A binder for this site on the DUF1697 domain-containing protein of Erysipelothrix aquatica faces mixed chemistry: aromatic and aliphatic side chains lie among hydroxyls, amides and charges, and any polar group it buries needs a partner in place of water. All complexes here are modelled, so structures and binding outcomes alike are predictions, not measurements.

The target: MTHYVAFLRGINIGGKNIIAMKALKEAFETSGFREVQTYINSGNVIFRTEETDEIHLIGKIEALIQVSFSLTIPVTIRSYENLIRIVQEAPEWWGTKDKSTYHNALFVIEPLTPQDVQDILGPHKEAIETMVIGDGLIYWSCDLASFNKTVGSKLASSKANHGVTVRTANTVKKIIALVERADQKR

The starting minibinder, 69 residues long and the first working design: MDEDKVTPEELARLIKELRAALEKYGATDEQRDSGMELVFNNPSDFLDYLGDGDKLFEKFLAYYARFRQ

Computed backbone of the complex, before any changes:
Amino acid sequence: MTHYVAFLRGINIGGKNIIAMKALKEAFETSGFREVQTYINSGNVIFRTEETDEIHLIGKIEALIQVSFSLTIPVTIRSYENLIRIVQEAPEWWGTKDKSTYHNALFVIEPLTPQDVQDILGPHKEAIETMVIGDGLIYWSCDLASFNKTVGSKLASSKANHGVTVRTANTVKKIIALVERADQKR
Amino acid sequence: MDEDKVTPEELARLIKELRAALEKYGATDEQRDSGMELVFNNPSDFLDYLGDGDKLFEKFLAYYARFRQ
């Protein structure tokens, strides 16, 4: 039995793709996933399953969303062990508690790769931001005062936009803590 | 899977205004993370919905509360 987190892209935005978190949890439970928890309305779903084929899991999750909500929502997943490594292998600057900086995980949705996304965006501007390719993501931190000048700020208007879902570093760390608490109670 | 039409300058302004409002009204970490994630993933849709910077936080709170159910 393995814990995973599903990251849904582009739900609950501007009155579009509306999915209540309680309904999302229930849809996952009805599909046979165990220990389901949702975390905030950007679409983070923690679940447990015996399934290990991640391509098949993504297809199953996209299908359950289509059946339950009549929505086509891109999904990517990460195992709990992978998320742990993502945080452990993160650059030292990533995720610090500084009000002047913005720290994100750019989770890449298959079939795009982190390199594909980086190639589309071009090289980051070292004086005001840092991007580092990790396993299935790009770690991105930037100076907020210079946000509009960053390469990362162009993601939404780029061809890579459809293949990336963004989460703050804090969201990633809180999801890990939620899984740890669930494991300890078992 | 469309490119968003918002400029980096418009996005920076939206992020700045939302962060200032979230701080002024004592938003939780979850509300701050949610706001940033929603804005960044599809900023033009978020901007179109909120529409008016003067009441940005009030609209965000009503919006955020709606999805907690």

Binder Asn42 sits in a loop against target Ile13. How does p.Asn42His affect predicted binding? The variant probably underperforms the working design by far. His42 keeps that contact and hydrogen-bonds to the backbone of target Ile11, while packing shifts around binder Ile15 and Phe40. These changes do not explain so large a loss.

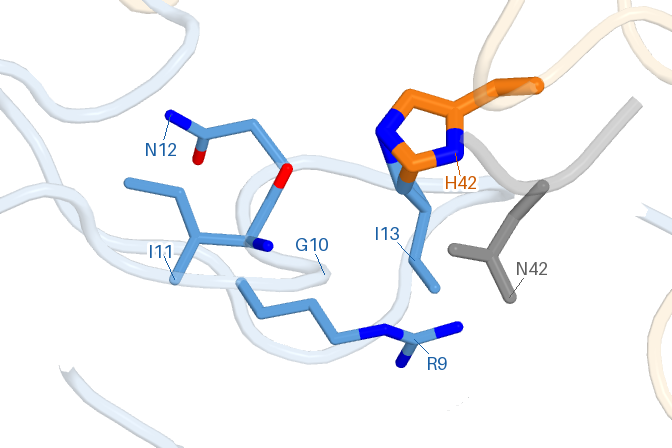
The p.Asn42His site, with the old side chain gray, the new one orange and target Arg9 through Ile13 blue. Here and below, any dashes link polar atoms that lie close in one sampled model; the description keeps to bonds found in a majority of the models.

Binder Asp29, in helix 2, forms a salt bridge with target Lys174. Would you expect p.Asp29Glu to loosen the binder's hold? Yes, the predicted hold loosens. Glu29 retains the bridge and rests against the lysine, so its extra methylene may add flexibility for little return.

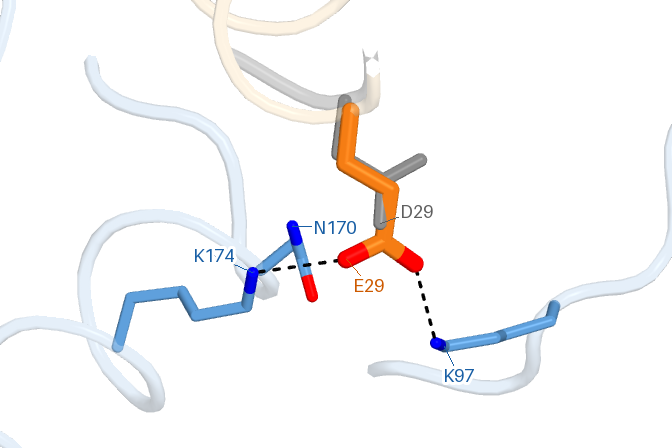
The p.Asp29Glu site with target Lys97, Asn170 and Lys174.

Binder Tyr49, in helix 3, has no lasting contact with the target. Does p.Tyr49Glu improve modelled binding? No, it is a regression. Glu49 makes no steady contact either; perhaps the ring supports the binder's own fold.

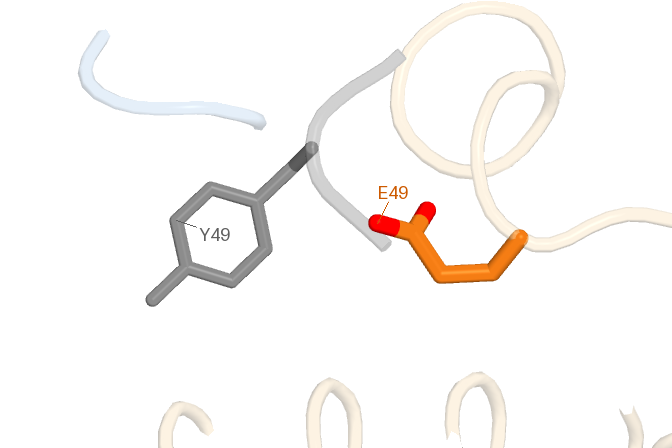
The p.Tyr49Glu site, with the old binder overlaid on the new pose and no target residue near enough to draw.

Binder Phe40, in helix 2, nestles among target Trp140, Phe147, Leu155 and Val166. Is p.Phe40Glu neutral for predicted binding? No, it is highly detrimental. Glu40 hydrogen-bonds to target Tyr102 and Asn104 but gives up the ring's contacts. Those bonds probably cannot repay the cost of putting a charge in a greasy pocket.

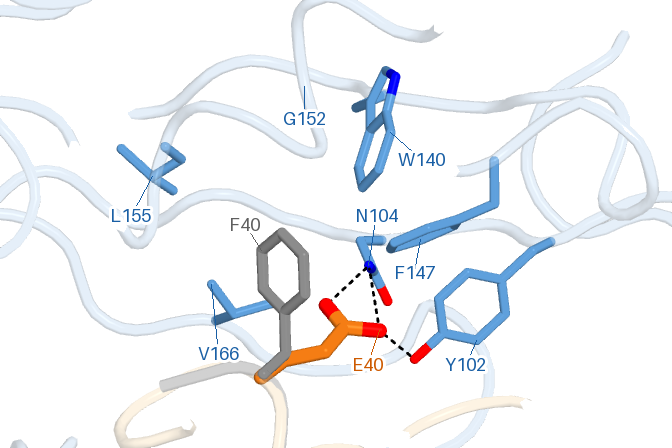
The p.Phe40Glu site with target Tyr102, Asn104, Trp140, Phe147 and Val166.

Binder Met1, in the opening loop, touches target Pro74 and His162. Would p.Met1Val be expected to bind more weakly or more strongly? Much more weakly, most likely. Val1 finds no steady partner, and binder Phe40 loses target Leu155. Valine may lack the reach, though that hardly accounts for the size of the drop.

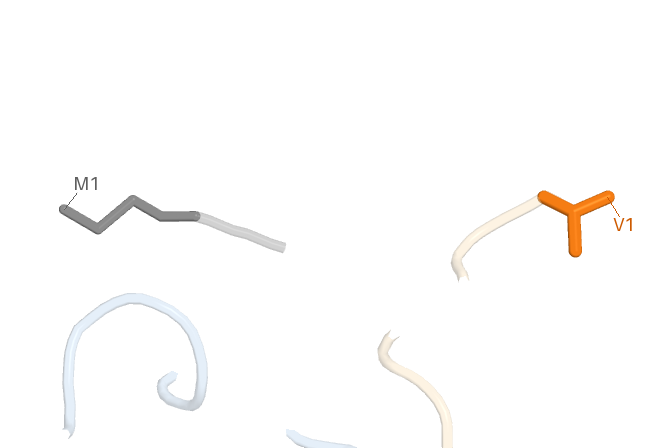
The p.Met1Val site, with the old binder overlaid on the new pose and no target residue within drawing range.

Back at binder Phe40 and its hydrophobic pocket, how does p.Phe40Met compare with the working design? It is predicted to outperform it, and is carried forward. Met40 keeps target Trp140, Phe147 and Val166 and trades Leu155 for Tyr102. Elsewhere, binder Leu11 gains target Ser153, and binder Phe67 gains target Ala20. Nonpolar unlike glutamate, and more pliable than phenylalanine, methionine plausibly fits the pocket better.

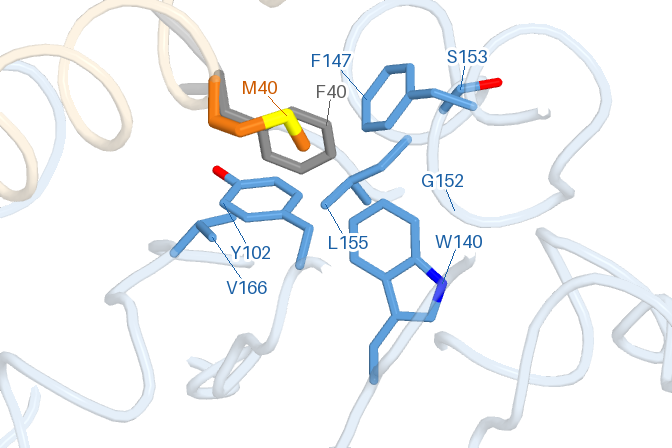
The p.Phe40Met site with target Tyr102, Trp140, Phe147, Leu155 and Val166.

Binder Asp33, in helix 2, hydrogen-bonds to target Thr168 and Asn170. Would you expect p.Asp33Gln to loosen the hold? Yes, it loosens in the model. Gln33 touches both residues but bonds only to Thr168, and new contacts from binder Lys5 and Asp29 do not compensate. Aspartate's short reach, its charge, or both may matter.

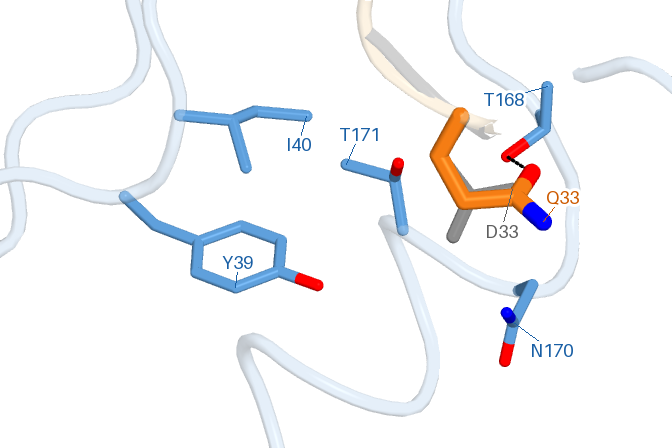
The p.Asp33Gln site with target Thr168, Asn170 and Thr171.

Binder Phe67, in helix 4, lies against target Asn12, Ile18, Ile19, Ala20 and Asn41. Does p.Phe67His represent an improvement? No; predicted binding is about the same, and phenylalanine stays. His67 retains only target Ile18 and Ala20, suggesting that the other contacts contribute little.

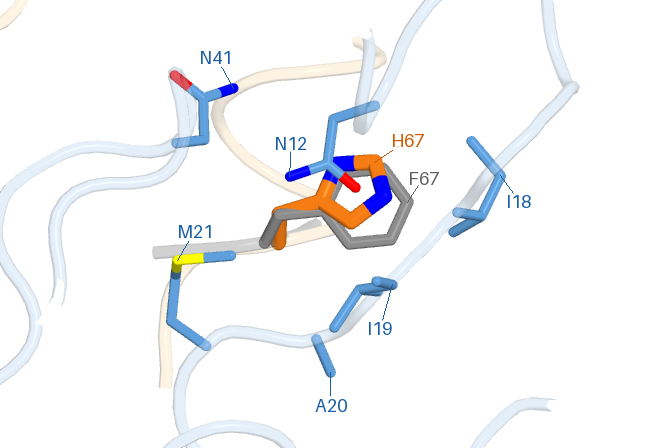
The p.Phe67His site with target Asn12, Ile18, Ile19, Ala20 and Asn41.

With binder Phe67 still on that patch, is p.Phe67Trp a neutral replacement? No, it is computed to be beneficial, and joins Met40 in the working design. Trp67 contacts target Ala20, Met21, Leu24, Thr38, Ile40 and Asn41, and forms a backbone-to-backbone hydrogen bond with Met21. The larger indole seems to reach a hydrophobic surface that the smaller rings miss.

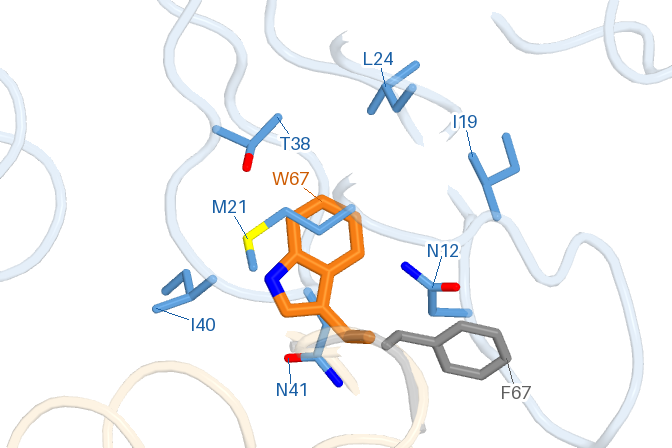
The p.Phe67Trp site with target Met21, Leu24, Thr38, Ile40 and Asn41.

Binder Met36, in helix 2, leans on target Tyr102. Would p.Met36Phe make predicted binding weaker or stronger? Weaker, most likely. Phe36 adds target Asn104 and Thr168, but binder Met40 loses target Tyr102, and binder Arg19 loses target Leu144. The rigid ring may win its contacts at its neighbours' expense.

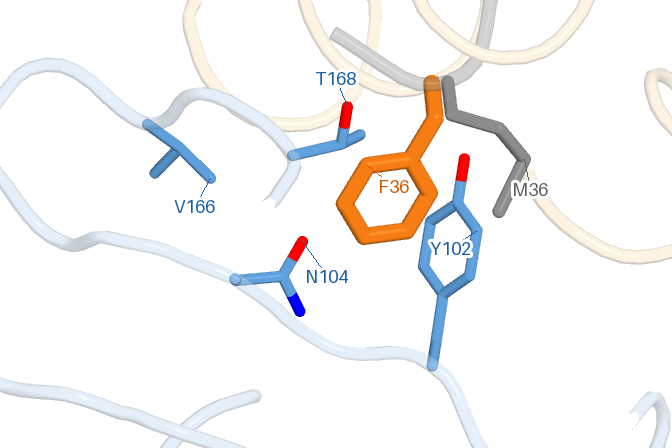
The p.Met36Phe site with target Tyr102, Asn104, Val166 and Thr168.

Binder Lys16, in helix 1, has no steady target partner. How does p.Lys16Phe fare against the working design? It probably underperforms. Phe16 reaches target Leu144, and binder Tyr49 replaces Asp45 against target Gly14, but binder Trp67 loses target Ala20 and its backbone bond to target Met21. The new contact may tilt the whole binder.

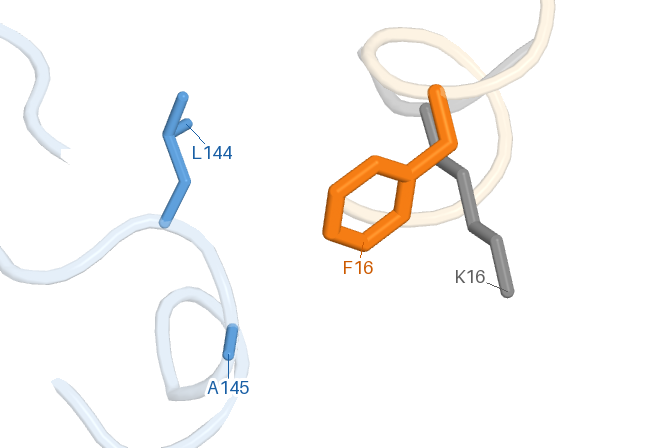
The p.Lys16Phe site with target Leu144 and Ala145.

Binder Asp45, in helix 3, meets target loop residues Ile13 and Gly14. Would you expect p.Asp45Tyr to loosen the hold? Yes, the computed hold slackens. Tyr45 keeps only Gly14. Binder Tyr63 leaves target Ile13 and gains target Asn41, while the binder's own Asn41 loses its backbone bond to target Arg9. The added bulk probably disturbs the fit along this loop.

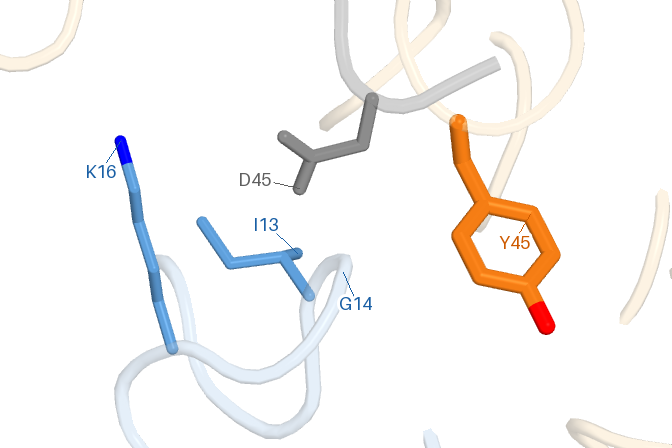
The p.Asp45Tyr site with target Ile13, Gly14 and Lys16.

Binder Asp2, in the opening loop, makes no persistent target contact. Is p.Asp2Phe neutral for predicted binding? Yes, roughly, and it is not kept. Phe2 only grazes target Asn161, presumably burying too little surface to matter.

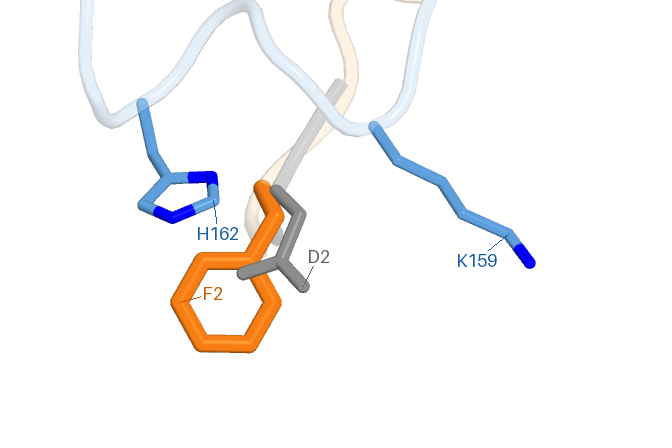
The p.Asp2Phe site with target Lys159 and His162.

This round returns to binder Asp33, still bonded to target Thr168 and Asn170. Would p.Asp33Glu be expected to bind more weakly or more strongly? Far more weakly, most likely. Glu33 preserves both bonds, yet binder Trp67 loses target Leu24, Thr38 and Ile40. Glutamine and glutamate both lengthen the side chain and both fare worse, so the likely problem is extra length nudging the binder out of position.

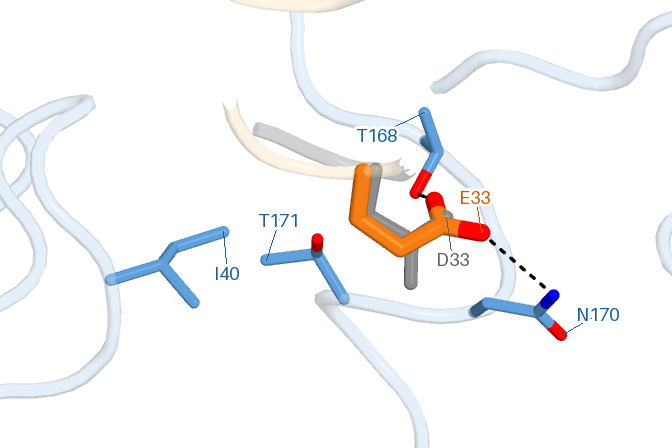
The p.Asp33Glu site with target Ile40, Thr168, Asn170 and Thr171.

Binder Glu37, in helix 2, lies against target Arg167 and hydrogen-bonds to target Ser42, Thr168 and Thr171, as well as the Thr168 backbone. How does p.Glu37Tyr affect predicted binding? It probably falls far short of the working design. The model cannot place Tyr37 reliably, so its contacts are unknown, but a bulky phenol is unlikely to reproduce a carboxylate's network of bonds.

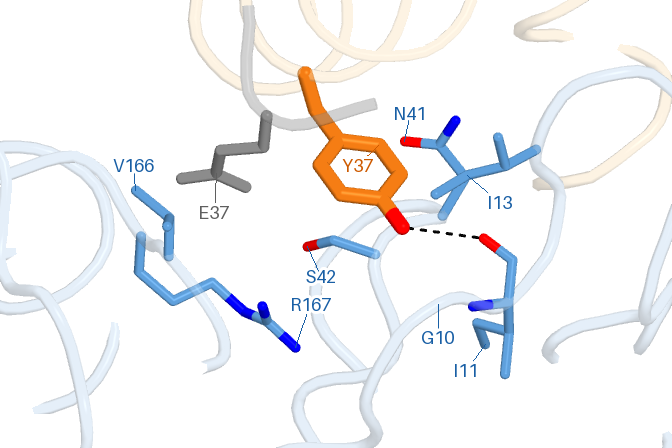
The p.Glu37Tyr site with target Ile11, Asn41, Ser42, Val166 and Arg167.

The best design overall carries p.Phe40Met and p.Phe67Trp. Its interface is modelled with confidence, and it is predicted to bind far better than the starting design.

Its sequence: MDEDKVTPEELARLIKELRAALEKYGATDEQRDSGMELVMNNPSDFLDYLGDGDKLFEKFLAYYARWRQ

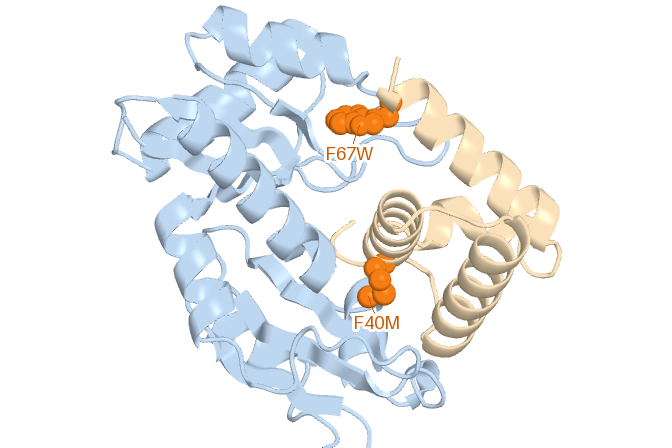
The whole final complex, with the target pale blue, the binder pale orange and the side chains changed by p.Phe40Met and p.Phe67Trp as orange spheres.

The predictions favor a closely fitted polar centre between hydrophobic anchors. At the centre, binder Glu37 supplies a carboxylate to target Ser42, Thr168 and Thr171, and the short binder Asp33 pairs with target Thr168 and Asn170. Binder position 40 does best with flexible, nonpolar methionine against target Tyr102, Trp140, Phe147 and Val166, and position 67 with a broad indole reaching target Met21, Leu24 and Ile40. Binder Leu11, Ala12 and Ile15 also cover target Phe147, though no round tests them.

The predictions disfavor a carboxylate in the hydrophobic pocket, longer side chains at binder positions 29 and 33, and the aromatic replacements tried at 16, 36, 37, 42 and 45. They also favor keeping binder Met1 and Tyr49, for reasons the contacts leave unclear. A new local contact is no guarantee of a gain, especially when it comes with losses at an anchor elsewhere.